Reading the interface of a minibinder against a Streptomyces methyltransferase

The target was an FkbM family methyltransferase from Streptomyces, possibly one domain of the full protein.

Target sequence: MGATVPIAGGSMHFWCPPEWRGNAKMTYVWRDDYEVELAQLHRWVRPGDVVVDVGAHYGSYTLPLAQLVGAQGCVFAVEPAEHARAVLSRNIRMNHLRNVRLLPVAAGAESTRGNLHLHDDRSRASMQETWEQRTDVQQVEVVRLDDVVPSGHRISLIKMDIEGYEPQALRGATGILIRDRPIVIFELLSHHLGTAGSARAAWDLLVEHGYRMHRVTDEGALLPVESPEQRCGSSNNVVALHPDERHRIGTTAS

Starting binder, 63 residues: MKYSKKRLKLFQKYGKQDAKKDPLAKKAYDKLKKQDDAIEILTNAVFTSDTPEEFLNLLINLN

Backbone model:
């Protein structure tokens, strides 16, 4: 039997399934305050914005984002895993959200089909090193974000948590990156593989598109980060900003 | 202030609310707040548990 907790100051609720994984247990314990980037979304997201949550899982980011963008905005929630998407759908329905577009696909560099490796418990999916080492797989459609997020919307923010597939997803989003220069939040999983890892590749791609990387302090400020190894605080997330967009996104009238 | 200290403060806030509604959560909350290393204990319990009940039981079984 799962557990339902209030989030967003009690205006919404999050259902944690009984076999909770990843951010569901973080949300159970700390609500929508379990990491600084989540707690500070209001600094970067405005009513009317269109945002993308890549690797939406159970909706720990999707739900607060949906509240922030409001009825005139939209959240594109990208989640290929069937079981996670079922929980996400329940959370969307339970909160009567009408501004979330759920995409049952994986974000990648090209349109294809691929194998999503599913862990049997607390393990994490690995798409970078070897997929054959997992116990279960799910065939999924892989799409480019450029192809499935309508061009009639300026994308203000992309959140990515896809366990090392971030470089491929970013390659499929270069049109959005050039056109809209969204804020990108992604997790640095570091260089555990002995070569330039997926975190480094995602970082380098964003730098090639003119982005600068930041970490969020406990007080909500953005401080520059010059390399993936130069992290501070309790979060593995990095906030990528394009310098030309800082005034337009970070300042609301000043 | 480090985010892990913030996480303990947030747990104290939300754990106190949970304790009012759930006797198991009350026992877990009362046990944890007696611990000198509560931040490490809370962090480990979150990351090693597979259910809300297991999480609470890890805290209840503290010395």

Every complex described here was modelled, and every binding outcome is a prediction, not a measurement.

The starting binder sat against the target helix carrying K25, M26, Y28, V29 and W30. Binder helix 1 reached the target's V29, W30, R31 and D33, while helix 3 lay against K25, M26, V29 and W30. The following loop and helix 4 met the target's W20 and Y28. At the other end, binder Y3 rested on the target loop around Y34.

1. T51→V changed a binder loop residue that only grazed the target's P18 and W20. Affinity was predicted to fall sharply, and the mutation was dropped. The variant could not be placed reliably on the target. Threonine just before a helix often caps it through its hydroxyl, which valine lacks, so the damage may have been to the binder's own shape.

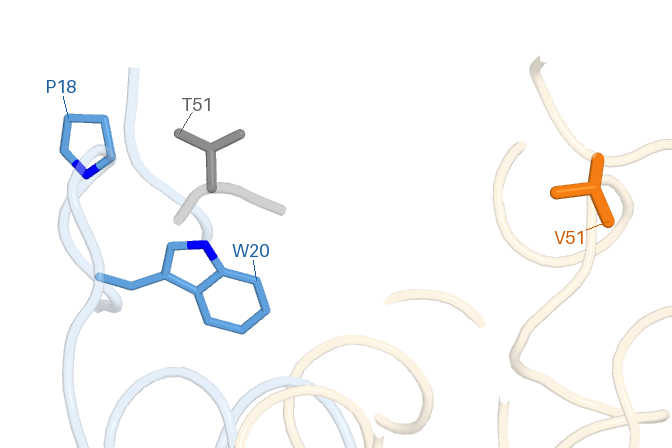
T51→V laid onto the earlier design's pose near target P18 and W20, with the old side chain gray, the new one orange and target residues blue. Dashes in these pictures mark polar contacts in a single prediction; a bond that most other predictions lack is treated as absent in the text.

2. D18→E/V46→I lengthened two side chains. In helix 1, D18 formed a salt bridge with the target's R31; in helix 3, V46 packed against its K25, V29 and W30. The predicted result was a setback, and neither was kept. The salt bridge survived and I46 added target M26, but binder Y3 lost several contacts. Extra bulk may have shifted the fit, though neither mutation could be blamed individually.

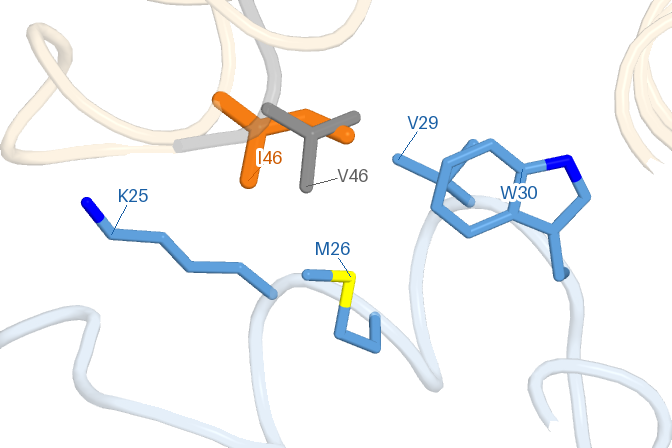
V46→I beside target K25, M26, V29 and W30.

3. L10→M/F47→A altered helix 1, where L10 touched the target's D33, and helix 3, where F47 lay against its M26 and made a backbone hydrogen bond to K25. Binding-wise, the variant was predicted to be impaired, and it was discarded. M10 still touched D33, whereas A47 only brushed K25. Alanine may have been too small there, but the methionine could also have contributed.

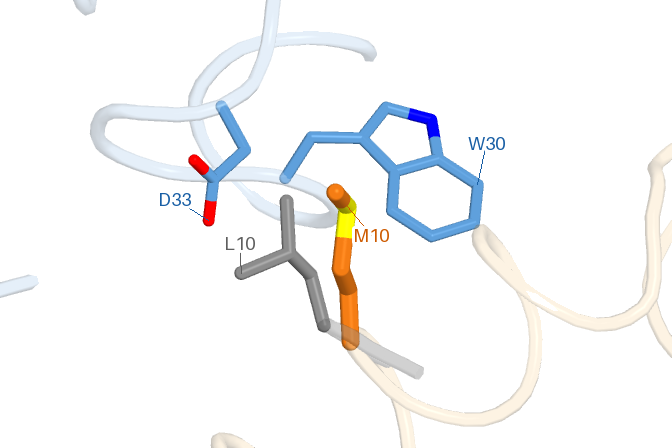
L10→M beside target W30 and D33.

4. L10→S put a small polar group in place of the leucine resting on the target's D33. Affinity was expected to decrease, so leucine stayed. Serine hydrogen-bonded to the target's D33 and W30 backbone, but binder Y14 lost both its D33 bond and its W30 packing. New hydrogen bonds can evidently come at a neighbour's expense.

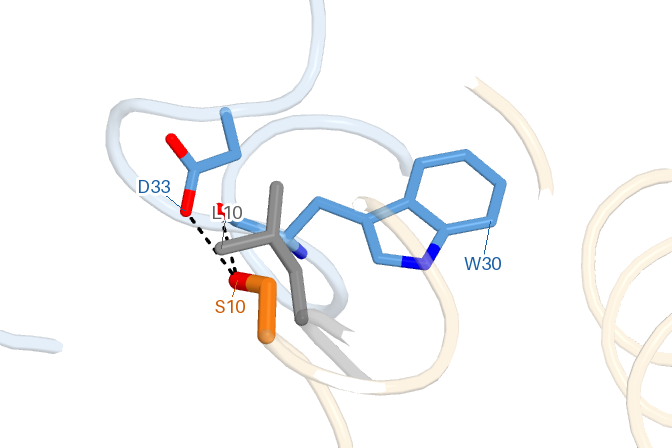
L10→S beside target W30 and D33.

5. D18→F replaced the acid paired with the target's R31 by an aromatic ring. This was a large predicted setback and went no further. No dependable binding pose emerged. Phenylalanine cannot balance arginine's charge, so the lost salt bridge was a likely cause, perhaps along with the added bulk.

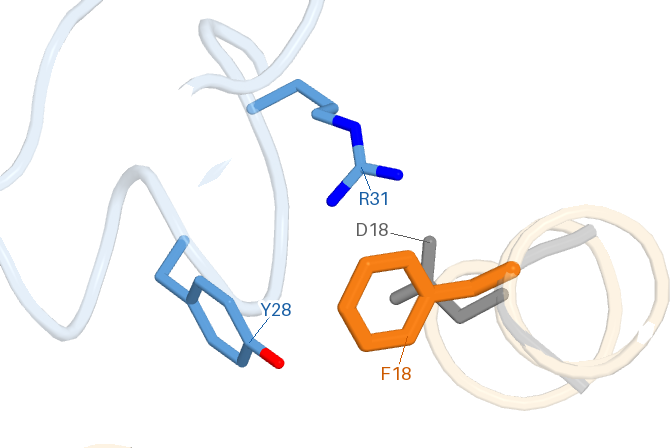
D18→F laid onto the earlier design's pose near target Y28 and R31.

6. P52→I changed the start of helix 4, where proline packed against the target's W20 and Y28. Modelled binding improved, making this the best design so far. Isoleucine kept both contacts, reached the target's G2 and A3, and formed a backbone hydrogen bond with its P18. Proline has no backbone NH to donate, so the mutation probably helped both by supplying one and by filling more space. Binder Y3 lost the same contacts as in variant 2, suggesting they were dispensable.

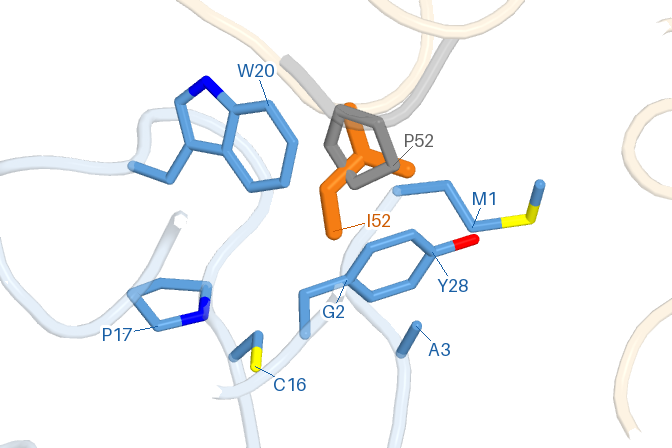
P52→I among target residues including G2, A3, C16, W20 and Y28.

7. R7→K/L10→K placed two lysines in helix 1. R7 had packed on the target's W30 and hydrogen-bonded with W30 and the Y34 backbone, while L10 now touched W30 and D33. Predicted affinity decreased, and the pair was rejected. K7 lost the bond to W30, and K10 touched only D33, forming no salt bridge. Poorer coverage of the tryptophan was a plausible cause, as binder V46 also lost contact with it.

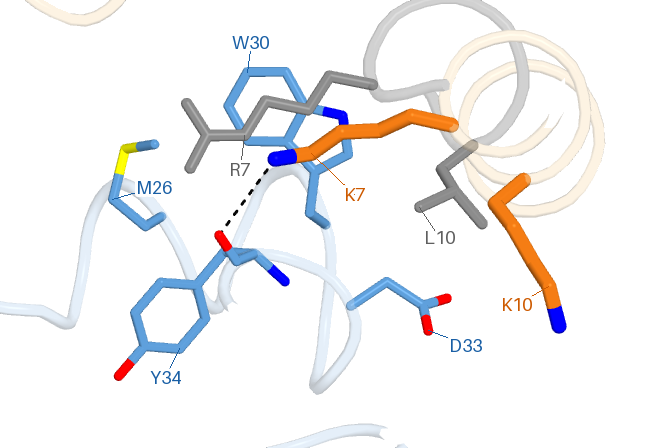
R7→K/L10→K beside target M26, W30, D33 and Y34.

8. K2→E/V46→A reversed the charge of a loop residue with no lasting target contact and trimmed the valine lying against the target's K25 and W30. The prediction was a neutral change, so the best design so far stood. A46 kept the backbone bond to target K25 and packed on W20, while binder F11 reached W30 and binder Q17 bonded to R31. E2, however, sat near the target's E219, and repulsion may have cancelled a gain.

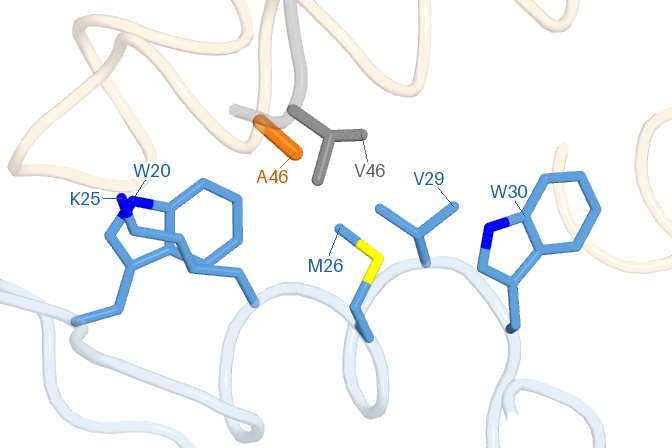
V46→A beside target W20, K25, M26, V29 and W30.

9. Y14→W enlarged a helix 1 residue that packed against the target's W30 and R31 and hydrogen-bonded to its D33. Modelled binding was severely impaired, and tyrosine was retained. The new ring lay against target Y28 and R31, giving up both W30 and D33. It was probably the wrong shape for the site, and it had no hydroxyl to offer the aspartate.

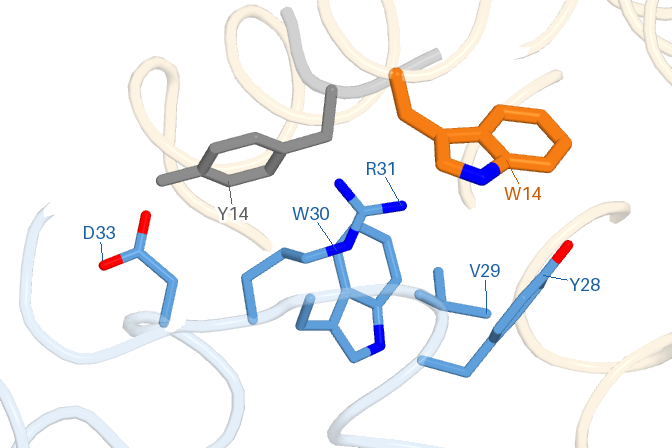
Y14→W beside target Y28, V29, W30, R31 and D33.

10. K6→F replaced a helix 1 lysine that made only glancing contact with the target's D218. Affinity was predicted to drop steeply, so lysine stayed. Phenylalanine found no consistent partner, and the contacts did not explain so large an effect. Losing a positive charge near an acidic loop, or exposing a greasy ring to water, might have contributed.

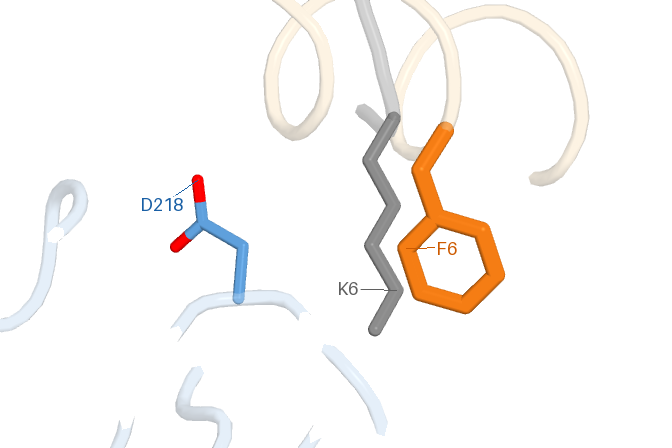
K6→F near target D218.

11. Y14→N put a small amide in place of the tyrosine that met the target's W30, R31 and D33. It was a predicted setback and was not kept. Asparagine touched target R31 and bonded to the V29 backbone, but missed W30 and D33. With both a larger and a smaller residue losing those contacts, tyrosine's combination of ring and hydroxyl seemed to be what suited this site.

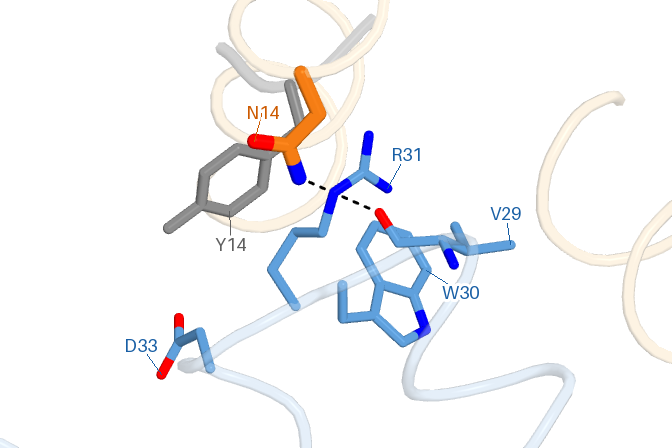
Y14→N beside target V29, W30, R31 and D33.

12. Y3→F/L56→V changed two peripheral residues: Y3 now only skimmed the target's Y34, E35, V36 and D218, and L56 in helix 4 skimmed its Y28. Binding was predicted to weaken, and both were dropped. V56 stayed marginal, while F3 settled on target W30 and binder L42 and V46 lost contact with that residue. The phenylalanine may have displaced better packing, although the valine's part was unknown.

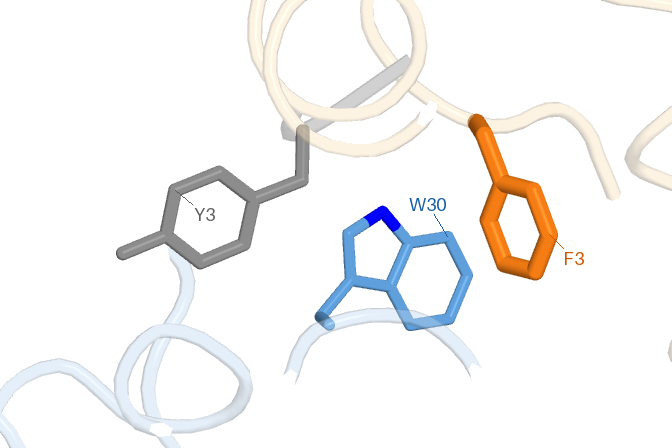
Y3→F beside target W30, with the old binder laid onto the new pose.

13. R7→K/V46→A combined two earlier mutations, at the arginine contacting the target's W30 and Y34 and the valine against its K25 and W30. Predicted affinity increased, and this became the best design so far. K7 kept only its W30 packing, and A46 met target W20 while holding the backbone bond to K25. Binder F11 and I39 gained contact with W30, and binder Q17 bonded to target R31. A smaller residue at 46 may have let the helices settle closer, but neither mutation was tested alone.

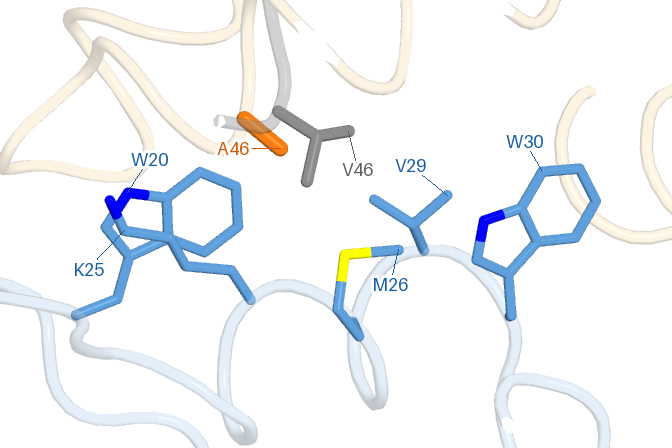
V46→A beside target W20, K25, M26, V29 and W30.

14. K21→R/F47→I changed a helix 1 lysine bonded to the target's T4 backbone and the phenylalanine against its M26. The predicted result was an improvement, and both passed into the best design so far. R21 hydrogen-bonded to target Y28 instead, while I47 kept the backbone bond to K25 without packing on M26. Arginine's longer reach may have helped, though the credit could not be divided. The M26 contact appeared to be optional.

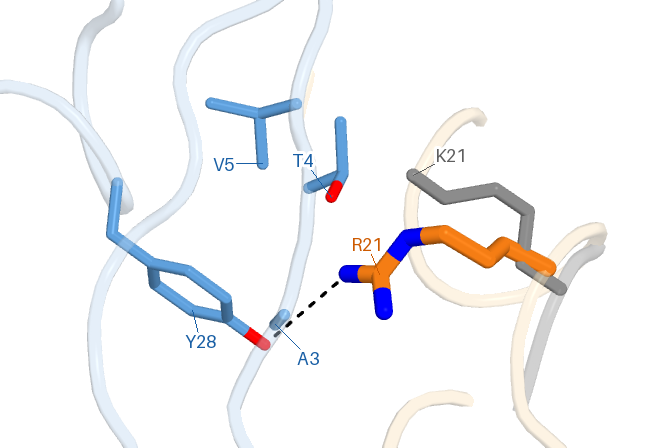
K21→R beside target A3, T4, V5 and Y28.

15. R21→E reversed the charge of the residue bonded to the target's Y28. Modelled binding was impaired, so arginine stayed. Glutamate held no lasting contact with the target, suggesting that this position benefited from a long, positive hydrogen-bond donor.

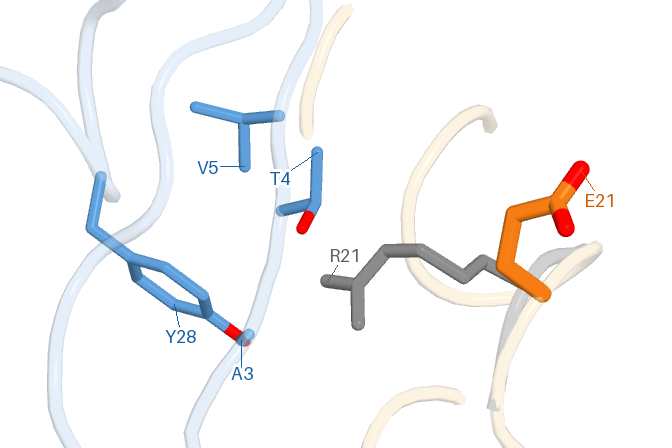
R21→E beside target A3, T4, V5 and Y28.

16. R21→K/D36→G returned the Y28-bonded arginine to lysine and altered a loop aspartate with no persistent target contact. Affinity was expected to decrease, and neither was adopted. K21 went back to the target's T4 backbone, and G36 stayed clear of the target. This fitted a preference for arginine, although glycine could also have loosened the binder's loop.

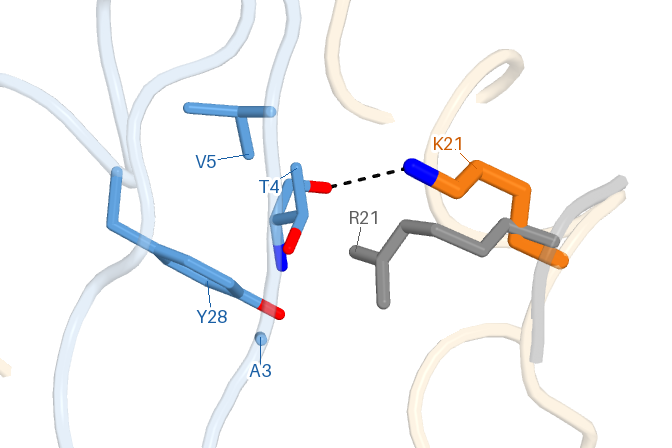
R21→K beside target A3, T4, V5 and Y28.

The best design overall was variant 14, carrying R7→K/K21→R/V46→A/F47→I/P52→I. It was predicted to bind far better than the start, with a confidently modelled interface.

Final sequence: MKYSKKKLKLFQKYGKQDAKRDPLAKKAYDKLKKQDDAIEILTNAAITSDTIEEFLNLLINLN

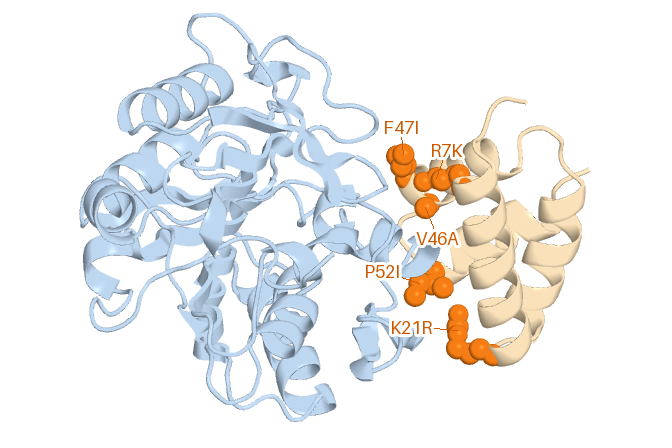
The final complex, with the target pale blue, the binder pale orange and the side chains that differ from the start as orange spheres.

The predictions favored a binder that covered two aromatic patches on this target. Target W30 was surrounded by binder K7, L10, F11, Y14, I39 and L42. At target W20 and Y28, binder F55 packed beside I52, where a branched hydrophobic residue with a free backbone NH did better than proline. Binder positions 46, 47, 49 and 50 added backbone hydrogen bonds to target K25 and W20, with alanine at 46 and isoleucine at 47 in the best combination.

Around those patches, the models preferred specific polar partners: tyrosine at binder position 14 for target D33, aspartate at 18 and glutamine at 17 for R31, and arginine at 21 for Y28. They argued against replacing Y14, putting serine or lysine at 10, or placing an acid at 21. They also disfavored the hydrophobic replacements tried at binder D18, K6 and T51, even though the last two had scarcely touched the target.